# Shaping a nanobody against a bacterial DUF2442 protein

The target is a bacterial DUF2442 domain-containing protein, possibly just one domain of it. Its site combines two helical patches, neighbouring strands and a long loop.

Target sequence: MEKIHDVEYIRFSHDSCILKVDGQEYRFLLSEISKKLSNASEVERNHYRIMASGYGIHWPLLDEDLSIDGLLGIIHAPPVHLTKRVRYSQAA

Starting nanobody (VHH, 119 residues): QVQLQESGGGLVQAGGSLRLSCAASGFTDRIVNVGWYRQAPGKEREFVAAILWNGRTNYADSVKGRFTISRDNAKNTVYLQMNSLKPEDTAVYYCAARLSFSTSAEDYWGQGTQVTVSS

Folding the sequences together gives this model.
């Protein structure tokens, strides 16, 4: 099984969350990363599923998902090394 | 639609400086993360630097202390100031961006700009 990230937990308080990924904790202001989560109830926030391989977290009640790479600032490199220039679009 | 345009590359002697620009256009949302990558002939593309939505910056070990990434939000432009350039920095430099935190967000890449450092 190829794991991208080890997402250990996400916890919410008032206007922020703490995410532990790959052994490190990150704090995010919810209004900066997701209006849906920022405006959500505690029940809606805590009803989530960590996606396979750890690439993201999905909230079914909100129809929201967040990319772990997006939150960490990782941009996937194109896989082609023979092409001079490559334009990618990536669906998760 | 969304386009990234790199500029500022060229030929420079070792020890010199260049400033690369990555201008973004055609987007409907704020760009959340922008990074620079480079690829030398016969090598895999490697990470150089990134600036995040919250202003945090990350650098590859090989460029720390020599390169500085910055952003001008008014111009939707990200800069890479490259100082103390070495022949090993010779590569095509690519700008890349992510527009949202969604898992369905697309990653966008520019066409690249050549940086050549002569000894």
């Amino acid at each position: 099984m190829e794991k991208i990230h080890d997402v250990e937990y996400i916890r919410f308080s008032h206007d922020s969350c703490i995410l532990k990924v790959d052994g490190q904790e990150y704090r995010f202001l919810l209004s900066e990363i997701s209006k849906k989560l920022s405006n959500a109830s505690e029940v809606e926030r805590n009803h989530y599923r960590i996606m396979a391989s750890g690439y993201g977290i999905h909230w079914p009640l909100l129809d929201e998902d967040l990319s772990i790479d997006g939150l960490l600032g990782i941009i996937h490199a194109p896989p082609v090394h023979l092409t001079k220039r490559v334009r990618y679009s990536q669906a998760a | 639609q969304v386009q990234l345009q790199e500029s500022g590359g060229g030929l420079v002697q070792a020890g010199g400086s260049l400033r690369l620009s990555c201008a973004a256009s055609g987007f409907t949302d704020r760009i959340v993360n922008v990074g620079w990558y480079r690829q030398a002939p016969g090598k895999e593309r490697e990470f150089v630097a990134a600036i995040l939505w919250n202003g945090r910056t990350n650098y590859a070990d090989s460029v720390k202390g020599r390169f500085t990434i910055s952003r001008d939000n008014a111009k939707n432009t990200v800069y890479l100031q490259m100082n103390s350039l070495k022949p090993e920095d010779t590569a095509v430099y690519y700008c890349a961006a992510r527009l949202s935190f969604s898992t369905s967000a697309e990653d966008y890449w520019g066409q690249g700009t050549q940086v050549t450092v002569s000894s």

All structures and effects on binding here are computed, so treat them as plausible guesses rather than measurements. Residues are numbered sequentially along each chain, not by an antibody scheme.

At the start, the binder's CDR3 lies along target D65 to S67 and, with CDR2, covers target I33 and L71. CDR1 reaches target G70, while framework residues meet the loop around target I75.

## Variant 1

Would F101->I/E106->Y be expected to hurt the binder's grip?

Prediction: Yes, it would weaken binding.

In CDR3, F101 rests against target I33, G70 and L71 and shares a backbone hydrogen bond with target S67. Binder E106 has no stable partner. Isoleucine branches close to the backbone and may fit this patch poorly, but the variant cannot be placed reliably, and neither change is tested alone. Both are dropped.

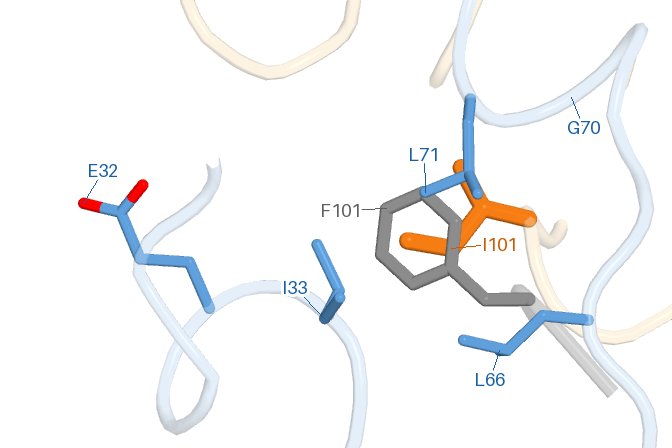
F101->I near target I33, G70 and L71, with the old side chain gray, the new one orange and target residues blue. Only one of the repeated predictions is pictured each time, with dashes for its possible hydrogen bonds; a bond that most other predictions lack is treated as absent in the text.

## Variant 2

True or false: L52->E/F101->M/S102->Q weakens predicted binding?

Prediction: True, it becomes weaker.

CDR2's L52 lies against target L72 and G73, binder F101 covers the helical patch, and binder S102 hydrogen-bonds to target D65. Glutamate brings charge to a nonpolar contact, and glutamine may overreach serine's partner. With no trustworthy pose, these remain guesses. The starting design stays.

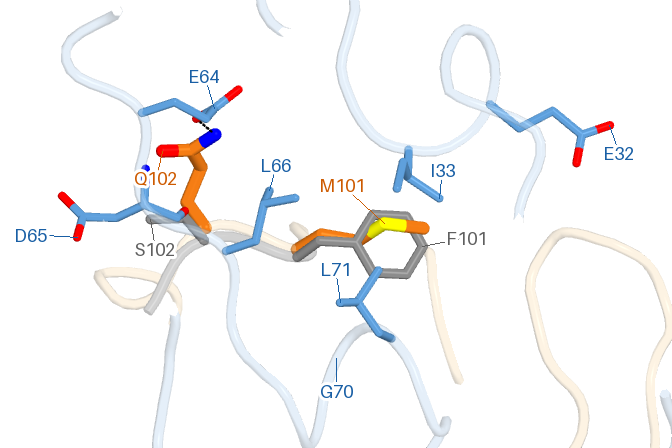
F101->M/S102->Q beside target I33, D65 and L71.

## Variant 3

Does W53->M/A97->K help or hurt modelled binding?

Prediction: It hurts.

CDR2's W53 leans on target F28, I33 and L71 and hydrogen-bonds to target E32. CDR3's A97 only grazes target I75, where a long, charged lysine may be awkward. The new geometry is too uncertain to show which change matters, and neither is kept.

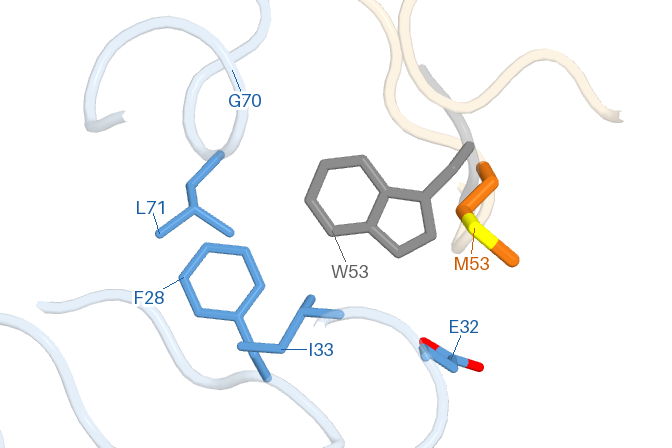
W53->M with target F28, E32, I33 and L71.

## Variant 4

Does R30->K/F101->L/A105->G raise, lower or preserve predicted binding?

Prediction: It raises it.

Binder L101 retains phenylalanine's contacts with target I33, G70 and L71, along with the backbone bond to target S67. Binder positions 30 (CDR1) and 105 (CDR3) make no lasting contact before or after. Elsewhere, binder N33 loses its packing against target G73, and binder W53 its hydrogen bond to target E32.

Leucine seems sufficient for this hydrophobic patch, but the contacts do not explain the gain, and no single change can take credit. This becomes the best design so far.

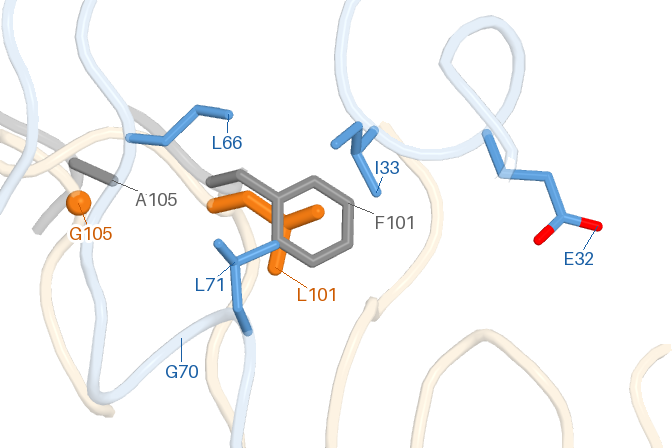
F101->L/A105->G, shown with target I33, G70 and L71.

## Variant 5

Would K30->S/W53->I/N54->S loosen the binder's modelled hold?

Prediction: Yes, binding would weaken.

Binder W53 touches target F28, E32, I33 and L71, whereas isoleucine finds no steady partner as the pose shifts. Binder position 54, also in CDR2, still brushes target E32, and position 30 stays free. Lost packing may contribute in this particular combination, though the three effects cannot be separated. Variant 4 stays.

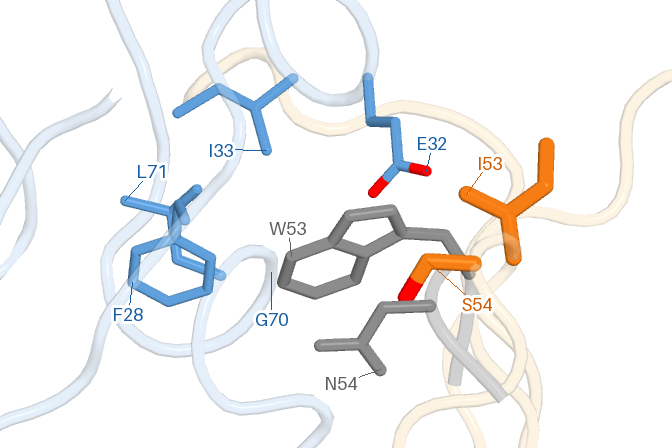
W53->I/N54->S near target F28, E32, I33 and L71.

## Variant 6

True or false: L99->S/E106->K is expected to make a weaker binder?

Prediction: False, it makes a stronger one.

Neither CDR3 position engages the target steadily before or after. Binder L101 even loses contact with target L71, and binder S102 its hydrogen bond to target D65, so contacts do not account for the improvement. Removing an unused hydrophobic side chain or reversing a charge might influence the loop indirectly. Both changes join the best design so far.

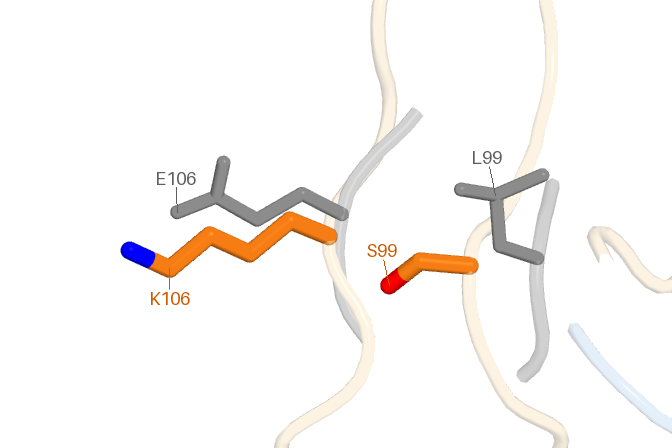
L99->S/E106->K, with no target residue close enough to draw.

## Variant 7

Does L52->R/L101->R/D107->G help or hurt predicted binding?

Prediction: It hurts badly.

Binder L52 touches target G73, and binder L101 touches target I33 and G70. CDR3's D107 lies against target I75 and hydrogen-bonds to the backbone of target H76. No dependable pose emerges, but arginines probably suit these nonpolar contacts poorly, and glycine has no side chain to replace aspartate's. Variant 6 stays.

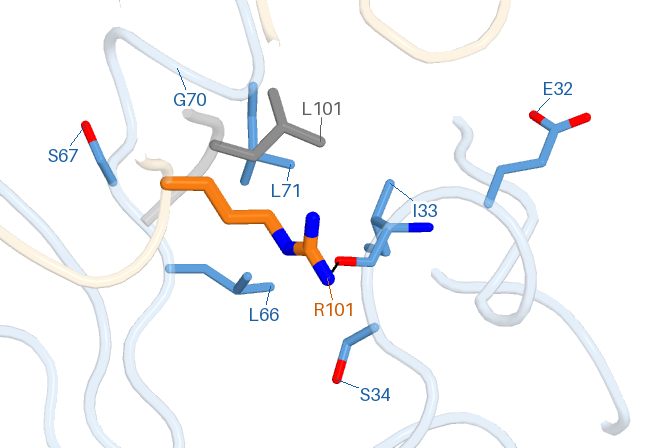
L101->R among target I33, S67, G70 and L71.

## Variant 8

Would L101->F/K106->E hurt the computed grip on the target?

Prediction: Yes, it would weaken it.

Both changes restore starting residues. In a shifted pose, binder F101 regains target L71, and binder E106 forms a salt bridge with target R87. These apparent gains leave the decline unexplained: added contacts need not mean stronger predicted binding. L101 and K106 remain.

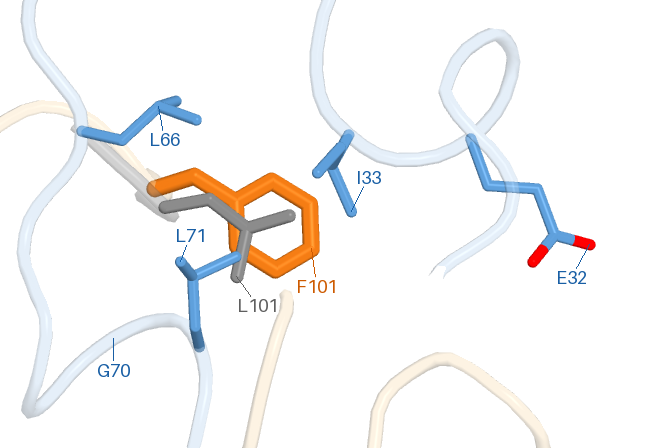
L101->F beside target I33, G70 and L71.

## Variant 9

True or false: L101->G/D107->M reduces predicted affinity?

Prediction: True, and by a wide margin.

Glycine removes the binder side chain covering target I33 and G70, and may loosen the backbone that pairs with target S67. Methionine cannot reproduce aspartate's hydrogen bonding at the target H76 backbone. Either loss could matter, though the variant's placement is unresolved. Neither change is kept.

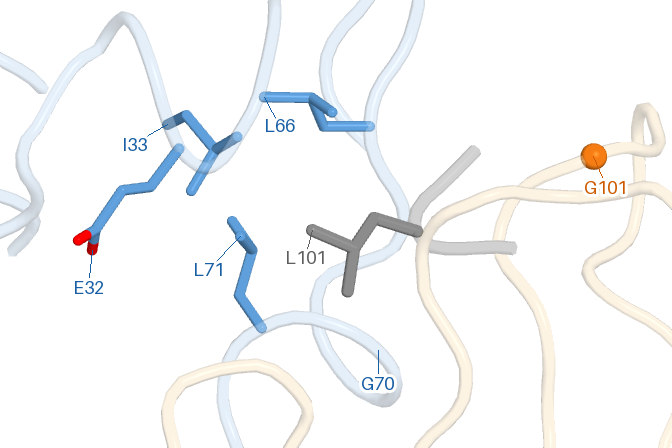
L101->G laid onto the earlier design's pose, near target I33, G70 and L71.

## Variant 10

Is A97->Y/T103->Y expected to help or hurt?

Prediction: It hurts.

CDR3's T103 nestles against target M51, Y55, D65 and S67, bonding to D65 through both backbone and side chain. Tyrosine keeps the backbone bond and reaches target G56 and L66, but gives up M51 and the side-chain bond. Binder position 97 still only skims target I75.

As the pose shifts, binder S102 regains its bond to target D65, and binder W53 trades packing on target L71 for a bond to its backbone. Threonine's short reach may suit D65 better. Variant 6 stays.

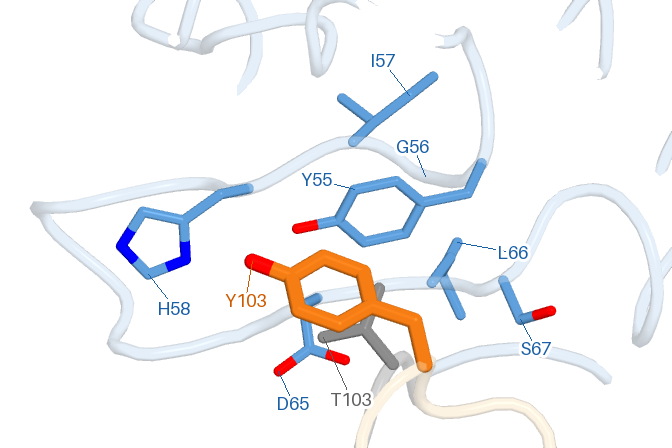
T103->Y with target Y55, G56, D65 and S67.

## Variant 11

Does R98->Q/L101->H raise, lower or preserve modelled binding?

Prediction: It lowers it sharply.

CDR3's R98 hydrogen-bonds to target S67 and lies over target G70, both also partners of binder L101. Glutamine has less reach than arginine, and histidine is more polar than leucine, so the pair may undermine the same patch. The new contacts cannot be assigned reliably, and both changes are dropped.

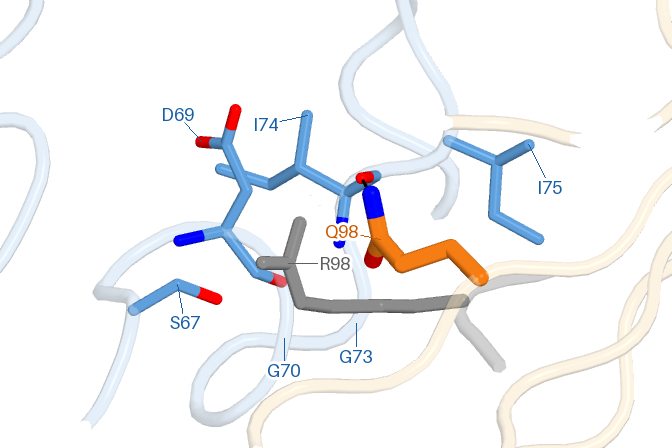
R98->Q near target S67, D69 and G70.

## Variant 12

Would N33->Q/R98->H/D107->H be expected to weaken the binder's hold?

Prediction: Yes, severely.

All three original binder residues make hydrogen bonds: CDR1's N33 to the target G70 backbone, R98 to target S67, and D107 to the target H76 backbone. Such bonds depend on distance and angle, so even polar replacements may miss them. No credible pose is available to check this. Variant 6 stays.

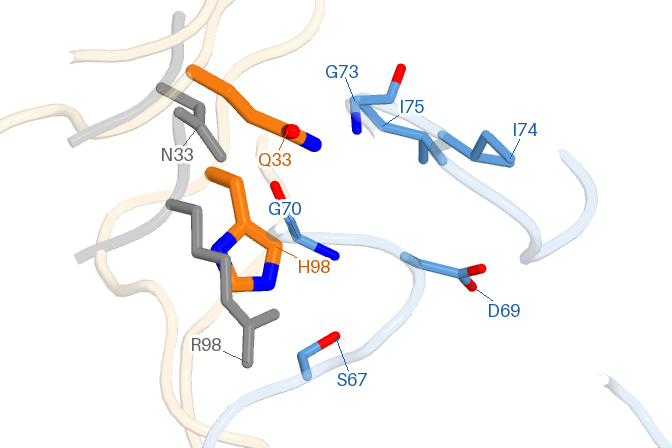
N33->Q/R98->H beside target S67, G70 and G73.

## Variant 13

True or false: L52->I/W53->L/L101->F weakens computed binding?

Prediction: True, it becomes far weaker.

The binder repositions, with position 52 losing target G73 and position 53 losing target F28, E32, I33 and L71. Binder F101 adds target L71, which apparently does not compensate in a variant where both CDR2 positions disengage. None of these changes is kept.

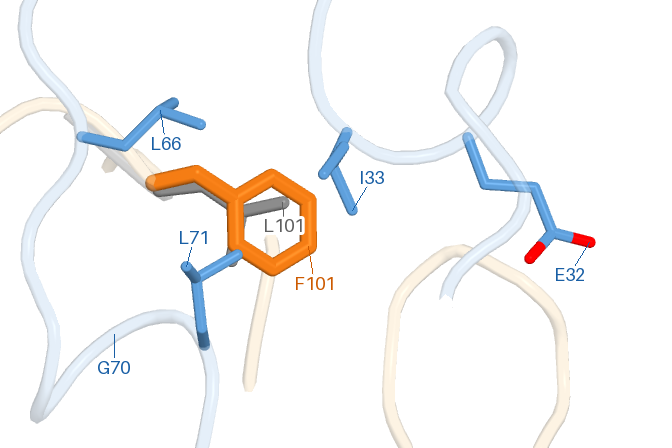
L101->F with target I33, G70 and L71.

## Variant 14

Does N33->A/W53->I/L101->F help or hurt predicted affinity?

Prediction: It hurts.

Binder A33 loses the bond to target G70 and only brushes target G73 and I75. Binder I53 has no stable contact, while F101 adds target L71. In the altered pose, binder R56 and N58 bond to the backbones of target R27 and L72, respectively.

Binder T103, although unchanged, loses target M51 and both bonds to target D65. Disturbing these central contacts may outweigh the new ones. Variant 6 stays.

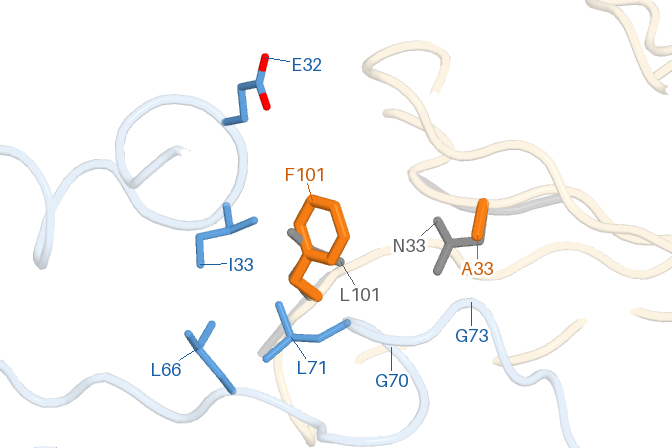
N33->A/L101->F near target I33, G70, L71 and G73.

## Variant 15

Does W53->M/T103->W raise, lower or preserve expected binding?

Prediction: It lowers it.

Binder M53 merely grazes target E32. Binder W103 retains threonine's packing partners and spreads onto target G56, I57 and H58, but lacks the side-chain bond to target D65. The pose moves, restoring binder L101's contact with target L71 and binder S102's bond to D65. As with tyrosine, bulk may be a poor substitute for threonine's hydroxyl, though the change at 53 could also contribute. Both are dropped.

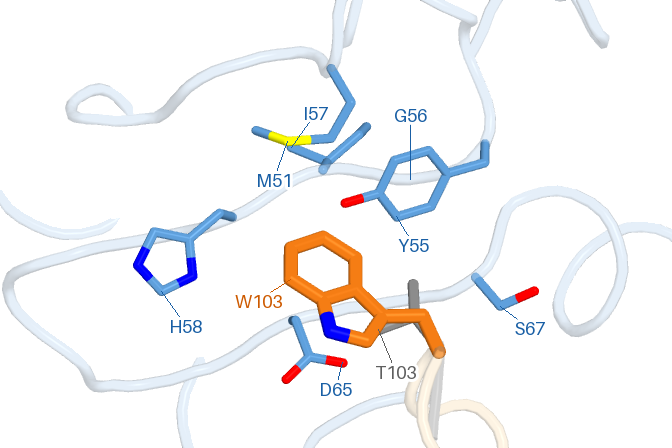
T103->W among target M51, Y55, H58 and D65.

## Variant 16

Would W53->I/N54->S hurt the binder's predicted grip?

Prediction: No, it would improve it.

Binder I53 keeps only target E32 among tryptophan's partners, and binder S54 touches E32 lightly. As the binder resettles, its N33 gains packing on target G73 and its framework Y37 on target Y88, while its L52 leaves G73. The benefit may come from this overall repositioning.

The same pair appears in variant 5, which fares worse, but there it accompanies K30->S and lacks L99->S/E106->K. Its effect therefore seems to depend on the rest of the sequence. Here both changes are kept.

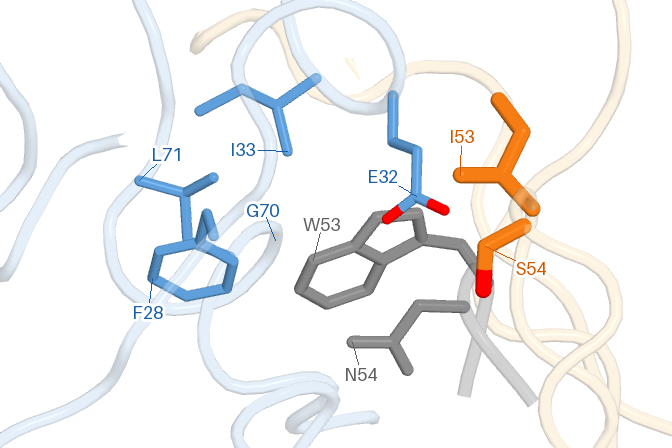
W53->I/N54->S beside target F28, E32, I33 and L71.

## What this target wants

Variant 16 is the overall best, with a confidently modelled interface and far better predicted binding than the start. It carries R30->K/W53->I/N54->S/L99->S/F101->L/A105->G/E106->K.

Final sequence: QVQLQESGGGLVQAGGSLRLSCAASGFTDKIVNVGWYRQAPGKEREFVAAILISGRTNYADSVKGRFTISRDNAKNTVYLQMNSLKPEDTAVYYCAARSSLSTSGKDYWGQGTQVTVSS

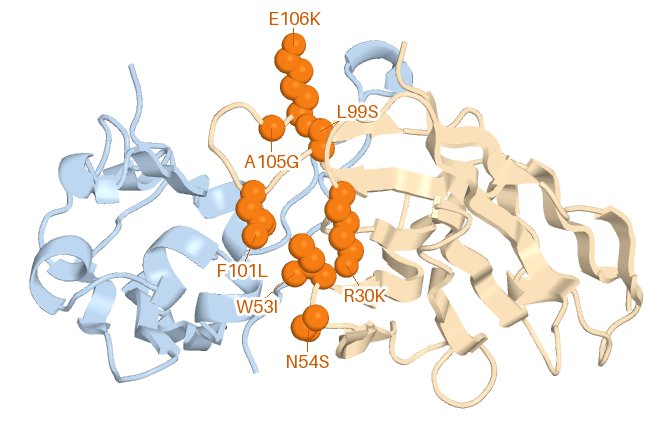
The final complex, with the target pale blue, the binder pale orange and side chains that differ from the start as orange spheres.

Every variant combines changes, so preferences at single positions are inferences. The predictions favor a CDR3 with hydrophobic leucine at 101, covering target I33 and G70 while its backbone pairs with target S67, and small, polar threonine at 103, bonding twice to target D65.

They also favor keeping the hydrogen bonds from binder N33, R98 and D107 to target G70, S67 and H76, respectively. The framework aromatics, never varied here, complete the interface: W109 lies along target I75 to P78, and Y37 meets target Y88. Binder position 53 can be smaller than tryptophan in a suitable context, and positions without direct contacts are worth exploring.

The predictions disfavor combinations that put charge, polarity or glycine at binder position 101, restore phenylalanine there, place large aromatics at 103 or charge at 52, or replace the hydrogen-bonding residues at 33, 98 and 107.